# An antibody against the strands of pseudouridine synthase D

The surface we are concerned with is a patch of strands and neighbouring loops, where charged and polar side chains lie beside a few hydrophobic ones. It belongs to ribosomal large subunit pseudouridine synthase D from Enterobacteriaceae, and the binder covering it was an antibody Fv.

The target: MAQRVQLTATISENQLGQRLDQALAEMFPDYSRSRIKEWILNQRVLVNGQLCDKPKEKVLGGEQVAIDAEIDEEIRFEAQDIPLDIVYEDDDILVINKPRDLVCASGRR

The starting antibody: VH: QVQLVQSGAEVKKPGASVKVSCKASGYDFTGFYMVWVRQAPGQGLEWMGDLSPYFNSTFYSENFKGRVTMTRDTSTSTVYMELSSLRSEDTAVYYCARYEMILRAFDHWGQGTLVTVSS VL: DIQMTQSPSSLSASVGDRVTITCQASQDVSNYRSWYQQKPGKAPKLLIYYADNLADGVPSRFSGSGSGQDYTLTISSLQPEDFATYYCLQTYSSSWTFGQGTKLEIK

Predicted starting complex, target first:
């Protein structure tokens, strides 16, 4: 059974000049960069409400990203372990430190 | 002002199909999902599925998969829900609602469309 | 599918009372839960989104709380216009599910 993946995030100012696929893979460590790139190429990613199908597109910081994709429930990519420099965490908000500061994400680690 | 305006009530016989429309206005149609929820008389709310108008992609509840089709017309900012092979148990009020992925909630609802299935 | 079990199914309370309605999920749904109010003959209305954020135009007497699998809608001082049926919803999994509803009546 296909499983729906819905992700939202704001790209950090610390990610200025990164490729879109790299930036999103850092923000969503449960999914590999290859998986993220596939979603971008398959037009499953919006940046500031607009489709982006270019994984190499450079980000500026502050962009609103939405991902709506599917994965096969039995063939999930194992997330790459990326060490996170956690700046702040509570039940509702996780803040991580990448070179340009803040990603605000709700969820589980 | 966000508005979702649905088509009028329908009376159908078992085995027929019904197509309910939901016209959106007052917001950027492409940035939000349209969700369909039904409520049988005296019963609770049941999610049927949703459509992203920008991607024109759909996800259906297993309870309705094979009988429900959701489509959109971006030029009129309208989403359609078609339910086929109607049964008497499909008698319900059908709502469209807007889902915003950031909110993870249905923040605006249409007025509802009563569909009655009877012999 | 994730089940959302509301309790109580119905309750009666007086104007001014503090009312709590609970929603128990069959698994943790994170912050991907919301609360709706529905009055007879009307469409549901969003009260609380993303676990505990008050929707625009909703009075501050409404609040959402809870964690893990146990979630709560609280009305701090019940008003006459709060007669309604209340629903929780999870939007965490691939299939989205409402609780069965809680009917609130004023004594």
């Amino acid at each position: 059974m296909a499983q729906r993946v819905q992700l939202t995030a704001t790209i950090s100012e610390n990610q200025l000049g990164q490729r879109l696929d790299q930036a999103l893979a850092e923000m969503f460590p449960d999914y590999s960069r290859s998986r993220i790139k596939e979603w971008i190429l398959n037009q499953r990613v919006l940046v500031n409400g607009q489709l982006c199908d270019k994984p190499k597109e450079k980000v500026l910081g502050g962009e609103q990203v939405a991902i709506d994709a599917e994965i096969d429930e039995e063939i999930r990519f194992e997330a790459q372990d990326i060490p996170l420099d956690i700046v702040y965490e509570d039940d509702d908000i996780l803040v991580i430190n990448k070179p340009r500061d803040l990603v605000c994400a709700s969820g589980r680690r | 002002q966000v508005q979702l305006v649905q088509s009028g009530a329908e009376v159908k016989k078992p085995g027929a199909s019904v197509k309910v429309s939901c016209k959106a206005s007052g917001y950027d149609f492409t940035g939000f999902y349209m969700v369909w929820v039904r409520q049988a008389p005296g019963q609770g709310l049941e999610w049927m599925g949703d459509l992203s108008p920008y991607f024109n992609s759909t996800f259906y509840s297993e309870n309705f998969k094979g009988r429900v089709t959701m489509t959109r017309d971006t030029s009129t900012s309208t989403v359609y829900m078609e339910l086929s092979s109607l049964r008497s148990e499909d008698t319900a009020v059908y709502y469209c609602a807007r889902y915003e992925m950031i909110l993870r909630a249905f923040d605006h609802w249409g007025q509802g469309t009563l569909v009655t299935v009877s012999s | 599918d994730i089940q959302m079990t509301q309790s109580p199914s119905s309750l009666s309370a007086s104007v001014g009372d503090r009312v709590t309605i609970t929603c128990q999920a069959s698994q943790d749904v994170s912050n991907y839960r919301s609360w709706y109010q529905q009055k007879p003959g009307k469409a549901p209305k969003l009260l609380i989104y993303y676990a505990d954020n008050l929707a625009d135009g909703v009075p501050s007497r409404f609040s959402g709380s809870g964690s893990g699998q146990d979630y709560t809608l609280t009305i701090s001082s019940l008003q006459p216009e709060d007669f309604a049926t209340y629903y929780c919803l999870q939007t965490y999994s691939s299939s989205w599910t409402f609780g069965q509803g809680t009917k609130l009546e004023i004594k």

Every structure and binding outcome here was computed, and none has been checked by experiment. Numbering runs sequentially along each chain, without an antibody scheme.

At the start, heavy-chain Asp50 formed a salt bridge with target Arg4, while heavy-chain Phe59 and light-chain Trp96 lay against that same arginine. A script chose the changes, always applying them to the best design so far, which I will call the parent.

## The heavy-chain loops and their polar partners

We begin with heavy-chain Tyr33Phe + Phe59Tyr. Tyr33, in CDR-H1, had hydrogen-bonded to target Asp68, and Phe59, in CDR-H2, had rested on target Arg4. One would have expected this variant to bind more weakly than the parent. It could not be placed reliably on the target. Losing the hydroxyl at position 33 is a plausible cause, though neither change was tested alone.

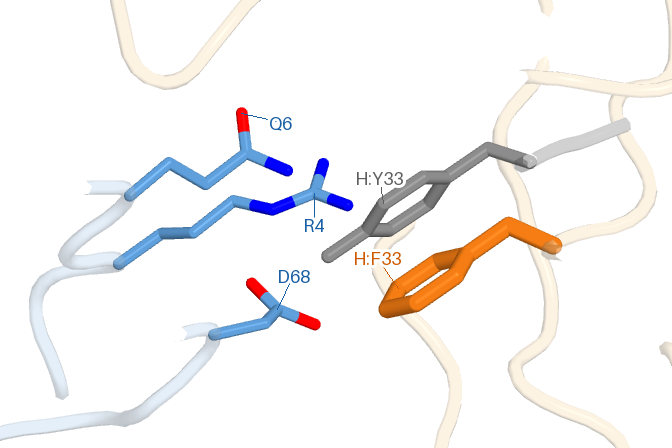
Heavy-chain Tyr33Phe near target Arg4, Gln6 and Asp68, with the old side chain gray, the new one orange and target residues blue. Only one of the repeated predictions is pictured each time, with dashes for its possible hydrogen bonds; the discussion ignores those that don't recur across predictions.

Next came heavy-chain Ser57Thr + Met101Val + Arg104His. Ser57 had hydrogen-bonded to target Arg44. In CDR-H3, Met101 had touched target Gln6 and Thr8, and Arg104 had bonded to that glutamine's backbone. When introduced, these changes impaired predicted binding. No dependable pose emerged, perhaps because valine and histidine lacked the reach of the side chains they replaced.

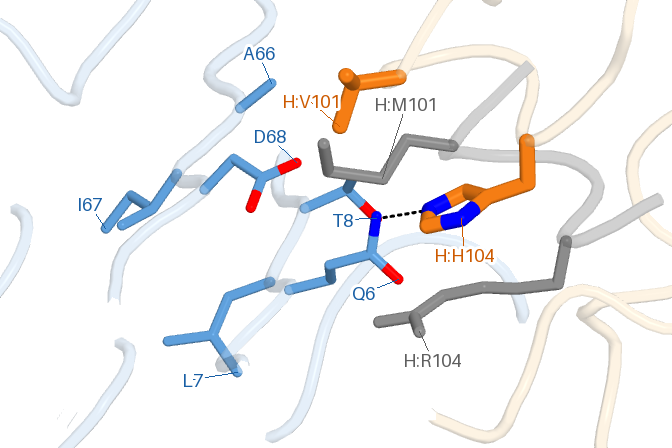
Heavy-chain Met101Val + Arg104His near target Gln6, Thr8, Ala66 and Asp68.

Heavy-chain Tyr33Arg + Phe59Glu replaced the rings touching target Asp68 and Arg4. This binder was a weaker predicted hit than the parent, and its placement was uncertain. On paper each new charge complemented its target neighbour, so the rings' shape may have mattered more than charge pairing.

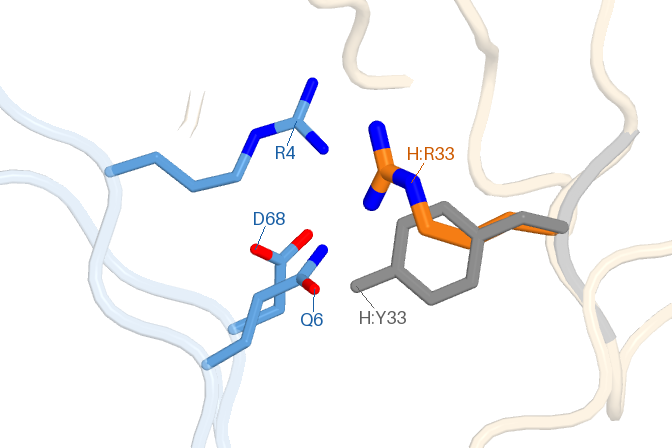
Heavy-chain Tyr33Arg, laid onto the parent's pose, near target Arg4, Gln6 and Asp68.

Heavy-chain Tyr33Asp + Ser57Thr altered the hydrogen-bond partners of target Asp68 and Arg44. Here the changes lowered computed binding. Although no trustworthy complex formed, I suspect that an aspartate facing target Asp68 was repelled.

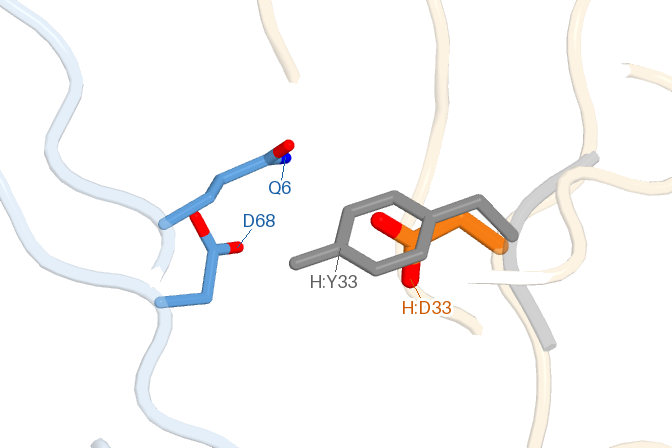
Heavy-chain Tyr33Asp, laid onto the parent's pose, near target Gln6 and Asp68.

Now take heavy-chain Ser57Asp + light-chain Asp28Thr. The serine had bonded to target Arg44, while the CDR-L1 aspartate had no regular partner. With these in place, modelled binding was weaker than for the parent. The pose was unresolved, so there was no evidence of a new salt bridge, and nearby target Asp68 may have disfavoured another acid.

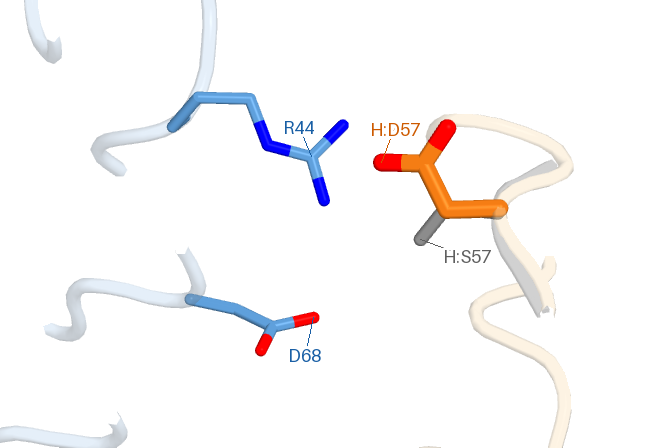
Heavy-chain Ser57Asp, laid onto the parent's pose, near target Arg44 and Asp68.

## CDR-H3 and the light-chain loops

Heavy-chain Tyr99Gln + light-chain Asp28Leu changed that same unengaged aspartate and a CDR-H3 tyrosine that had lain against target Gln6 and hydrogen-bonded to it. The expectation for this variant was looser binding than the parent's. It found no convincing pose. Glutamine can hydrogen-bond too, but probably could not reproduce the ring's reach and packing.

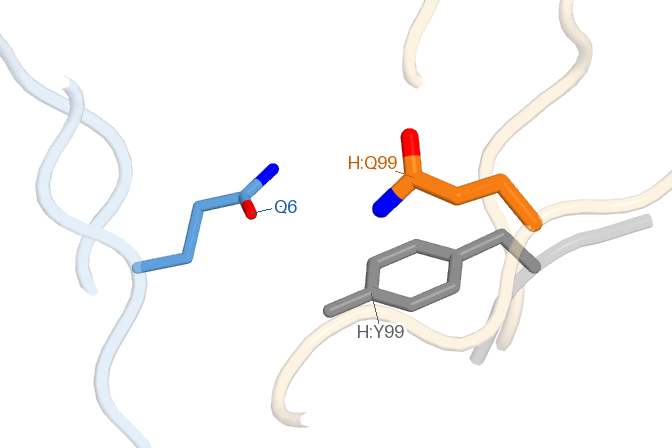
Heavy-chain Tyr99Gln beside target Gln6.

Still on the starting antibody, we come to heavy-chain Ile102Pro + light-chain Ser93Tyr. The isoleucine had touched target Thr8, and the CDR-L3 serine had made no lasting contact. Once introduced, the pair improved predicted binding, and this design became the parent.

The proline had no steady partner, but light-chain Tyr93 lay against target Met1 and Glu73. The antibody shifted, bringing light-chain Tyr92 onto target Gln3 and heavy-chain Phe59 onto target Glu70. In exchange, heavy-chain Tyr54 left target Leu51, and light-chain Ser94 lost its bond to the backbone of target Arg4. The new ring plausibly gave a foothold at the target's amino terminus, though proline may also have reshaped CDR-H3.

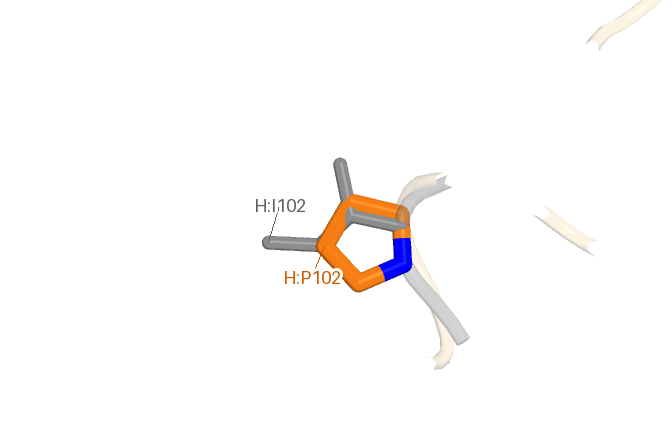
Heavy-chain Ile102Pro, with the old binder laid onto the new pose and no target residue close enough to draw.

Heavy-chain Met101Leu + light-chain Tyr93Ser followed. The methionine had been touching target Gln6 and Asp68, and the tyrosine target Met1 and Glu73. As a hit, this binder was predicted to be weaker than the parent. Leucine met target Gln6 and Thr8, but serine held nothing steadily. The pose moved, restoring the bond from light-chain Ser94 to target Arg4 while breaking hydrogen bonds to target Gln3 and Arg44. That fits a useful role for the tyrosine without isolating it.

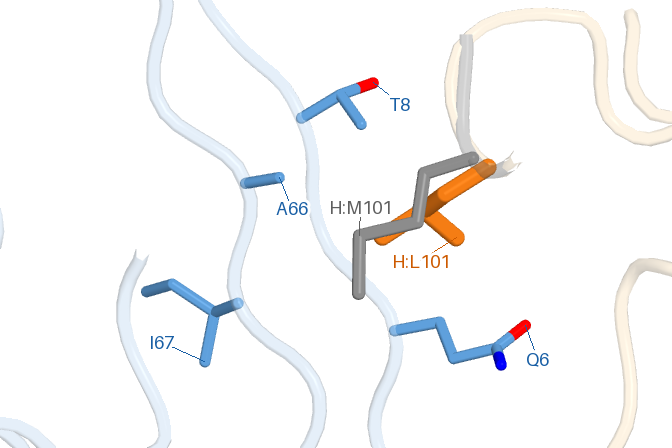
Heavy-chain Met101Leu, with the old binder laid onto the new pose, near target Gln6, Thr8, Ala66 and Ile67.

In heavy-chain Glu100Tyr + light-chain Tyr32Glu + light-chain Tyr93Ser, only Tyr93 had consistently touched the target, at Met1 and Glu73. Here predicted binding fell sharply, and no reliable pose remained. Removing that ring again probably contributed, and the relocated charge may have disturbed the loops.

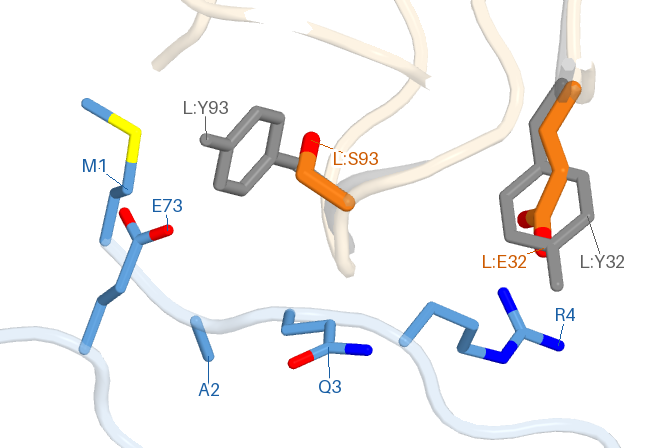
Light-chain Tyr93Ser + Tyr32Glu, laid onto the parent's pose, near target Met1 through Arg4 and Glu73.

## Around target Arg4 and Arg44

Consider heavy-chain Phe59Tyr + heavy-chain Leu103Asn + light-chain Ser94Thr. The phenylalanine had lain among target Arg4, Arg44 and Glu70, and the leucine had no stable contact. The serine had hydrogen-bonded to target Glu70 and, backbone to backbone, to target Ala2. With these changes, modelled binding was stronger than for the parent, and all were carried forward.

Heavy-chain Tyr59 hydrogen-bonded to target Arg44 while resting on Arg4, Asp68 and Glu70. Light-chain Thr94 kept the serine's bonds and added another to the backbone of target Ala2, whereas heavy-chain Asn103 stayed unengaged. Heavy-chain Tyr99 and Arg104 also gained contact with target Arg4. The conservative substitutions may have helped by adding polar bonds while preserving shape.

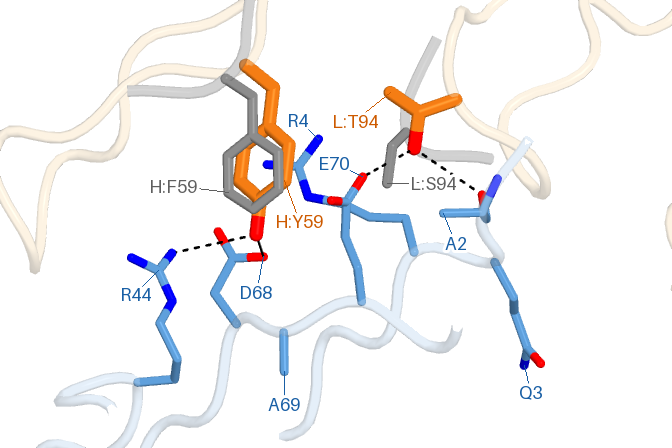
Heavy-chain Phe59Tyr + light-chain Ser94Thr near target Ala2, Arg4, Arg44, Asp68 and Glu70.

Heavy-chain Tyr33Arg + heavy-chain Tyr59Gln + light-chain Tyr93His replaced tyrosines that had respectively bonded to target Asp68, bonded to target Arg44, and touched target Met1, Gln3 and Glu73. One would have expected far weaker binding than the parent's. The antibody had no clear placement, possibly because it lost tyrosine packing in several loops at once.

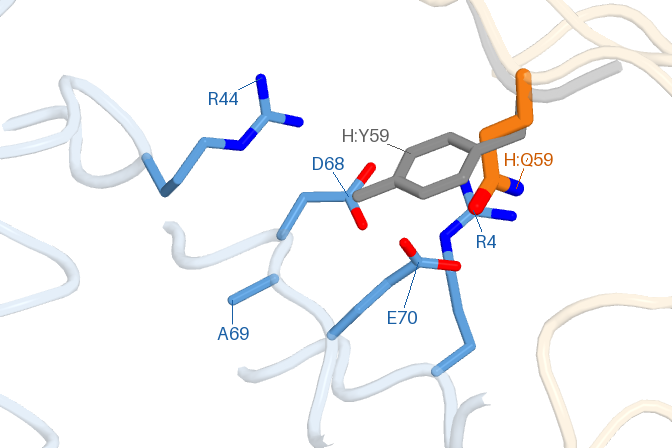
Heavy-chain Tyr59Gln, laid onto the parent's pose, near target Arg4, Arg44, Asp68 and Glu70.

Heavy-chain Asp50Asn + Ser57Gly changed the salt-bridge partner of target Arg4 and a serine that by then only grazed target Arg44. Their introduction greatly impaired computed binding, leaving the pose undetermined. Asparagine has aspartate's size without its charge, so I suspect the lost salt bridge, although glycine could also have loosened the loop.

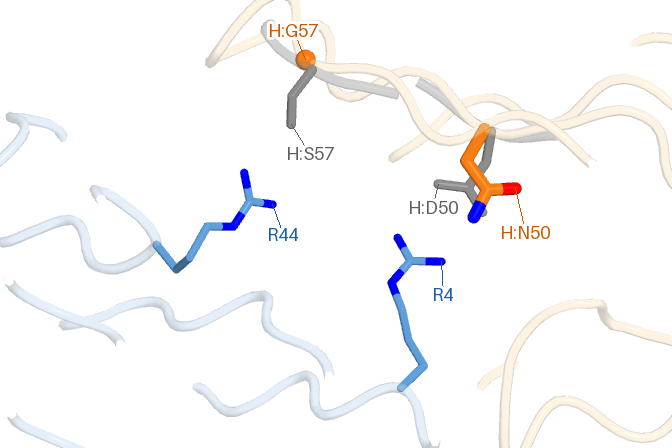
Heavy-chain Asp50Asn + Ser57Gly, laid onto the parent's pose, near target Arg4 and Arg44.

## The tip of CDR-H2 and target Leu46

Heavy-chain Met34Ile + Tyr54Gly involved a CDR-H1 methionine without steady target contact and a tyrosine resting on target Leu46. This binder was a stronger predicted hit than the parent and took its place.

Ile34 remained out of steady contact, and Gly54 merely brushed target Leu46 and Leu51. Heavy-chain Phe55 gained target Ala66, and heavy-chain Arg104 bonded to the backbone of target Gln6, while some contacts with target Arg4 and Asp68 disappeared. Glycine may have let the neighbouring ring settle, but the contacts do not clearly explain the gain.

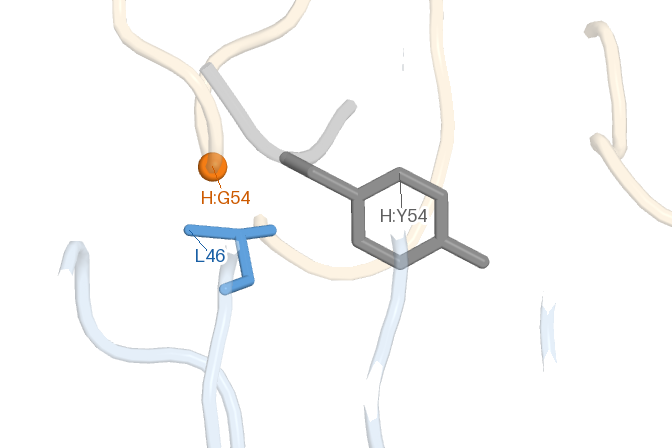
Heavy-chain Tyr54Gly beside target Leu46.

Then came heavy-chain Asp50Thr + heavy-chain Phe55Gln + light-chain Tyr93Glu. The aspartate had paired with target Arg4, the phenylalanine had covered target Arg44 through Leu46 and Ala66 through Asp68, and the tyrosine had touched target Met1. Here the changes lowered predicted binding steeply. No credible complex emerged, probably because a salt bridge and broad aromatic packing went together.

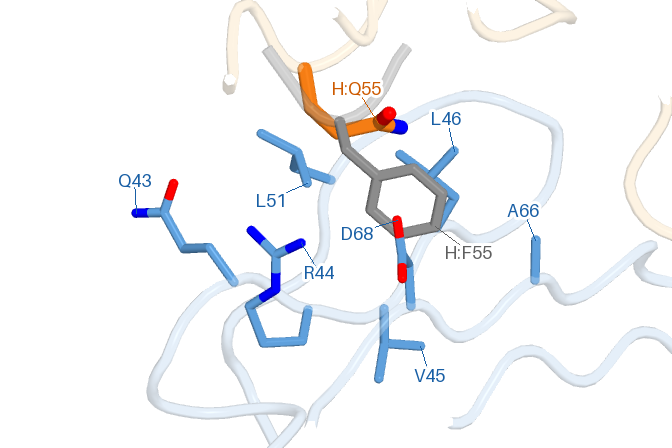
Heavy-chain Phe55Gln, laid onto the parent's pose, near target Arg44, Leu46, Ala66 and Asp68.

In heavy-chain Phe32Asp + Pro53Ala, neither original residue had a persistent target partner. With both changes in place, modelled binding was about the same, and the parent was retained. Neither replacement engaged the target, and a few hydrogen bonds elsewhere came and went. These positions seemed tolerant, presumably because they lay outside the contact surface.

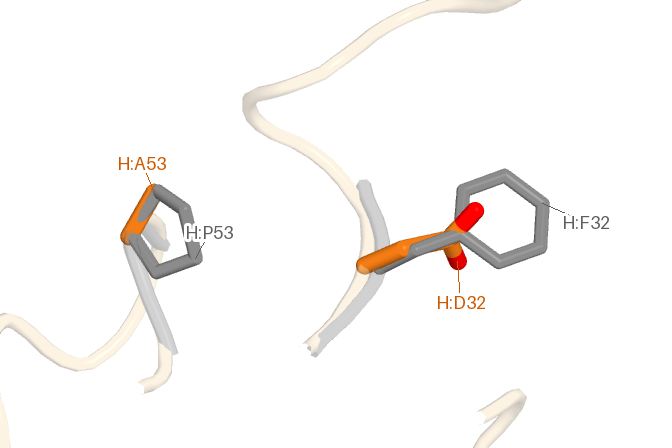
Heavy-chain Phe32Asp + Pro53Ala, with no target residue close enough to draw.

## Heavy-chain position 59 and the amino-terminal strand

Turn to heavy-chain Asp50Tyr + heavy-chain Tyr59Arg + light-chain Tyr92Trp. All had met target Arg4, through a salt bridge, packing and a backbone hydrogen bond respectively. Tyr59 had also engaged target Arg44 and Glu70, and Tyr92 target Gln3. This variant was expected to bind far more weakly than the parent. Its pose was uncertain, but removing an acid and adding a positive charge beside the target's arginines plausibly caused repulsion.

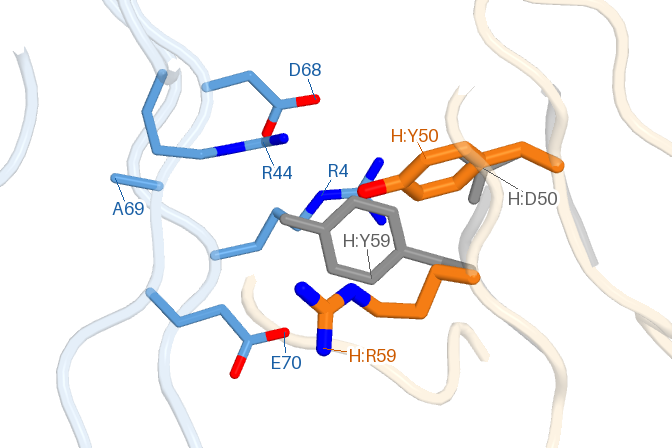
Heavy-chain Tyr59Arg + Asp50Tyr, laid onto the parent's pose, near target Arg4, Arg44, Asp68 and Glu70.

Heavy-chain Gly54Ala + Tyr59Gln + Tyr99Gly changed the glycine skimming target Leu46 and Leu51, and the tyrosines bonded to target Arg44 and Gln6. When introduced, they severely impaired predicted binding, and no dependable placement was found. Losing both rings seems a likelier cause than the added methyl group, although the effects were not separated.

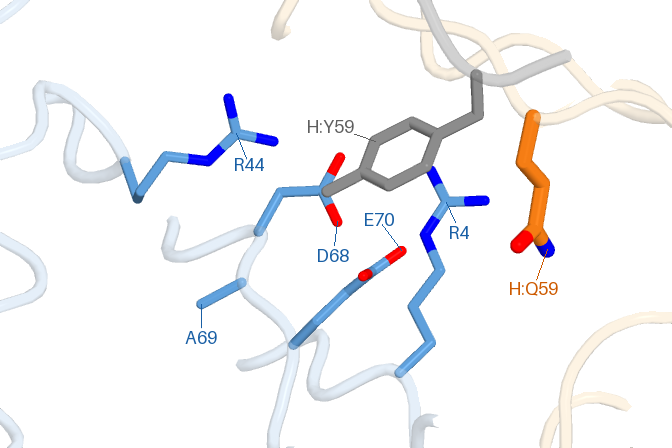
Heavy-chain Tyr59Gln near target Arg4, Arg44, Asp68 and Glu70.

## The interface as a whole

The best design carried heavy-chain Met34Ile + Tyr54Gly + Phe59Tyr + Ile102Pro + Leu103Asn and light-chain Ser93Tyr + Ser94Thr. Its predicted binding was far better than the starting antibody's, with moderate confidence in the modelled interface.

Its sequence: VH: QVQLVQSGAEVKKPGASVKVSCKASGYDFTGFYIVWVRQAPGQGLEWMGDLSPGFNSTYYSENFKGRVTMTRDTSTSTVYMELSSLRSEDTAVYYCARYEMPNRAFDHWGQGTLVTVSS VL: DIQMTQSPSSLSASVGDRVTITCQASQDVSNYRSWYQQKPGKAPKLLIYYADNLADGVPSRFSGSGSGQDYTLTISSLQPEDFATYYCLQTYYTSWTFGQGTKLEIK

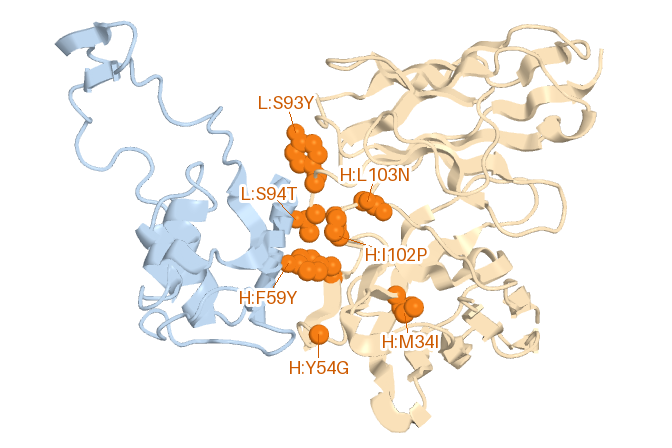
The whole final complex, with the target pale blue, the binder pale orange and side chains that differ from the start as orange spheres.

So what did this target want? Because changes always came in groups, the answer for any single position is an inference. The predictions favoured an aspartate at heavy-chain 50 facing target Arg4, with heavy-chain Tyr59 and light-chain Trp96 lying against that arginine. They favoured tyrosines, which can both pack and hydrogen-bond, at heavy-chain 33, 59 and 99, facing target Asp68, Arg44 and Gln6 respectively. Long side chains at heavy-chain 101 and 104 reached the strand around target Gln6.

They also favoured a hydrophobic ring at heavy-chain 55 over target Leu46 and Ala66, with glycine acceptable beside it. At the target's amino terminus, the preferred arrangement had light-chain Tyr93 against target Met1, flanked by light-chain Tyr92 and Thr94 bonding to the target's backbone.

The predictions argued against neutralizing heavy-chain Asp50, and against trading the rings at heavy-chain 33, 55, 59 and 99 or light-chain 93 for small, polar or charged side chains, even where an opposite charge on the target looked inviting.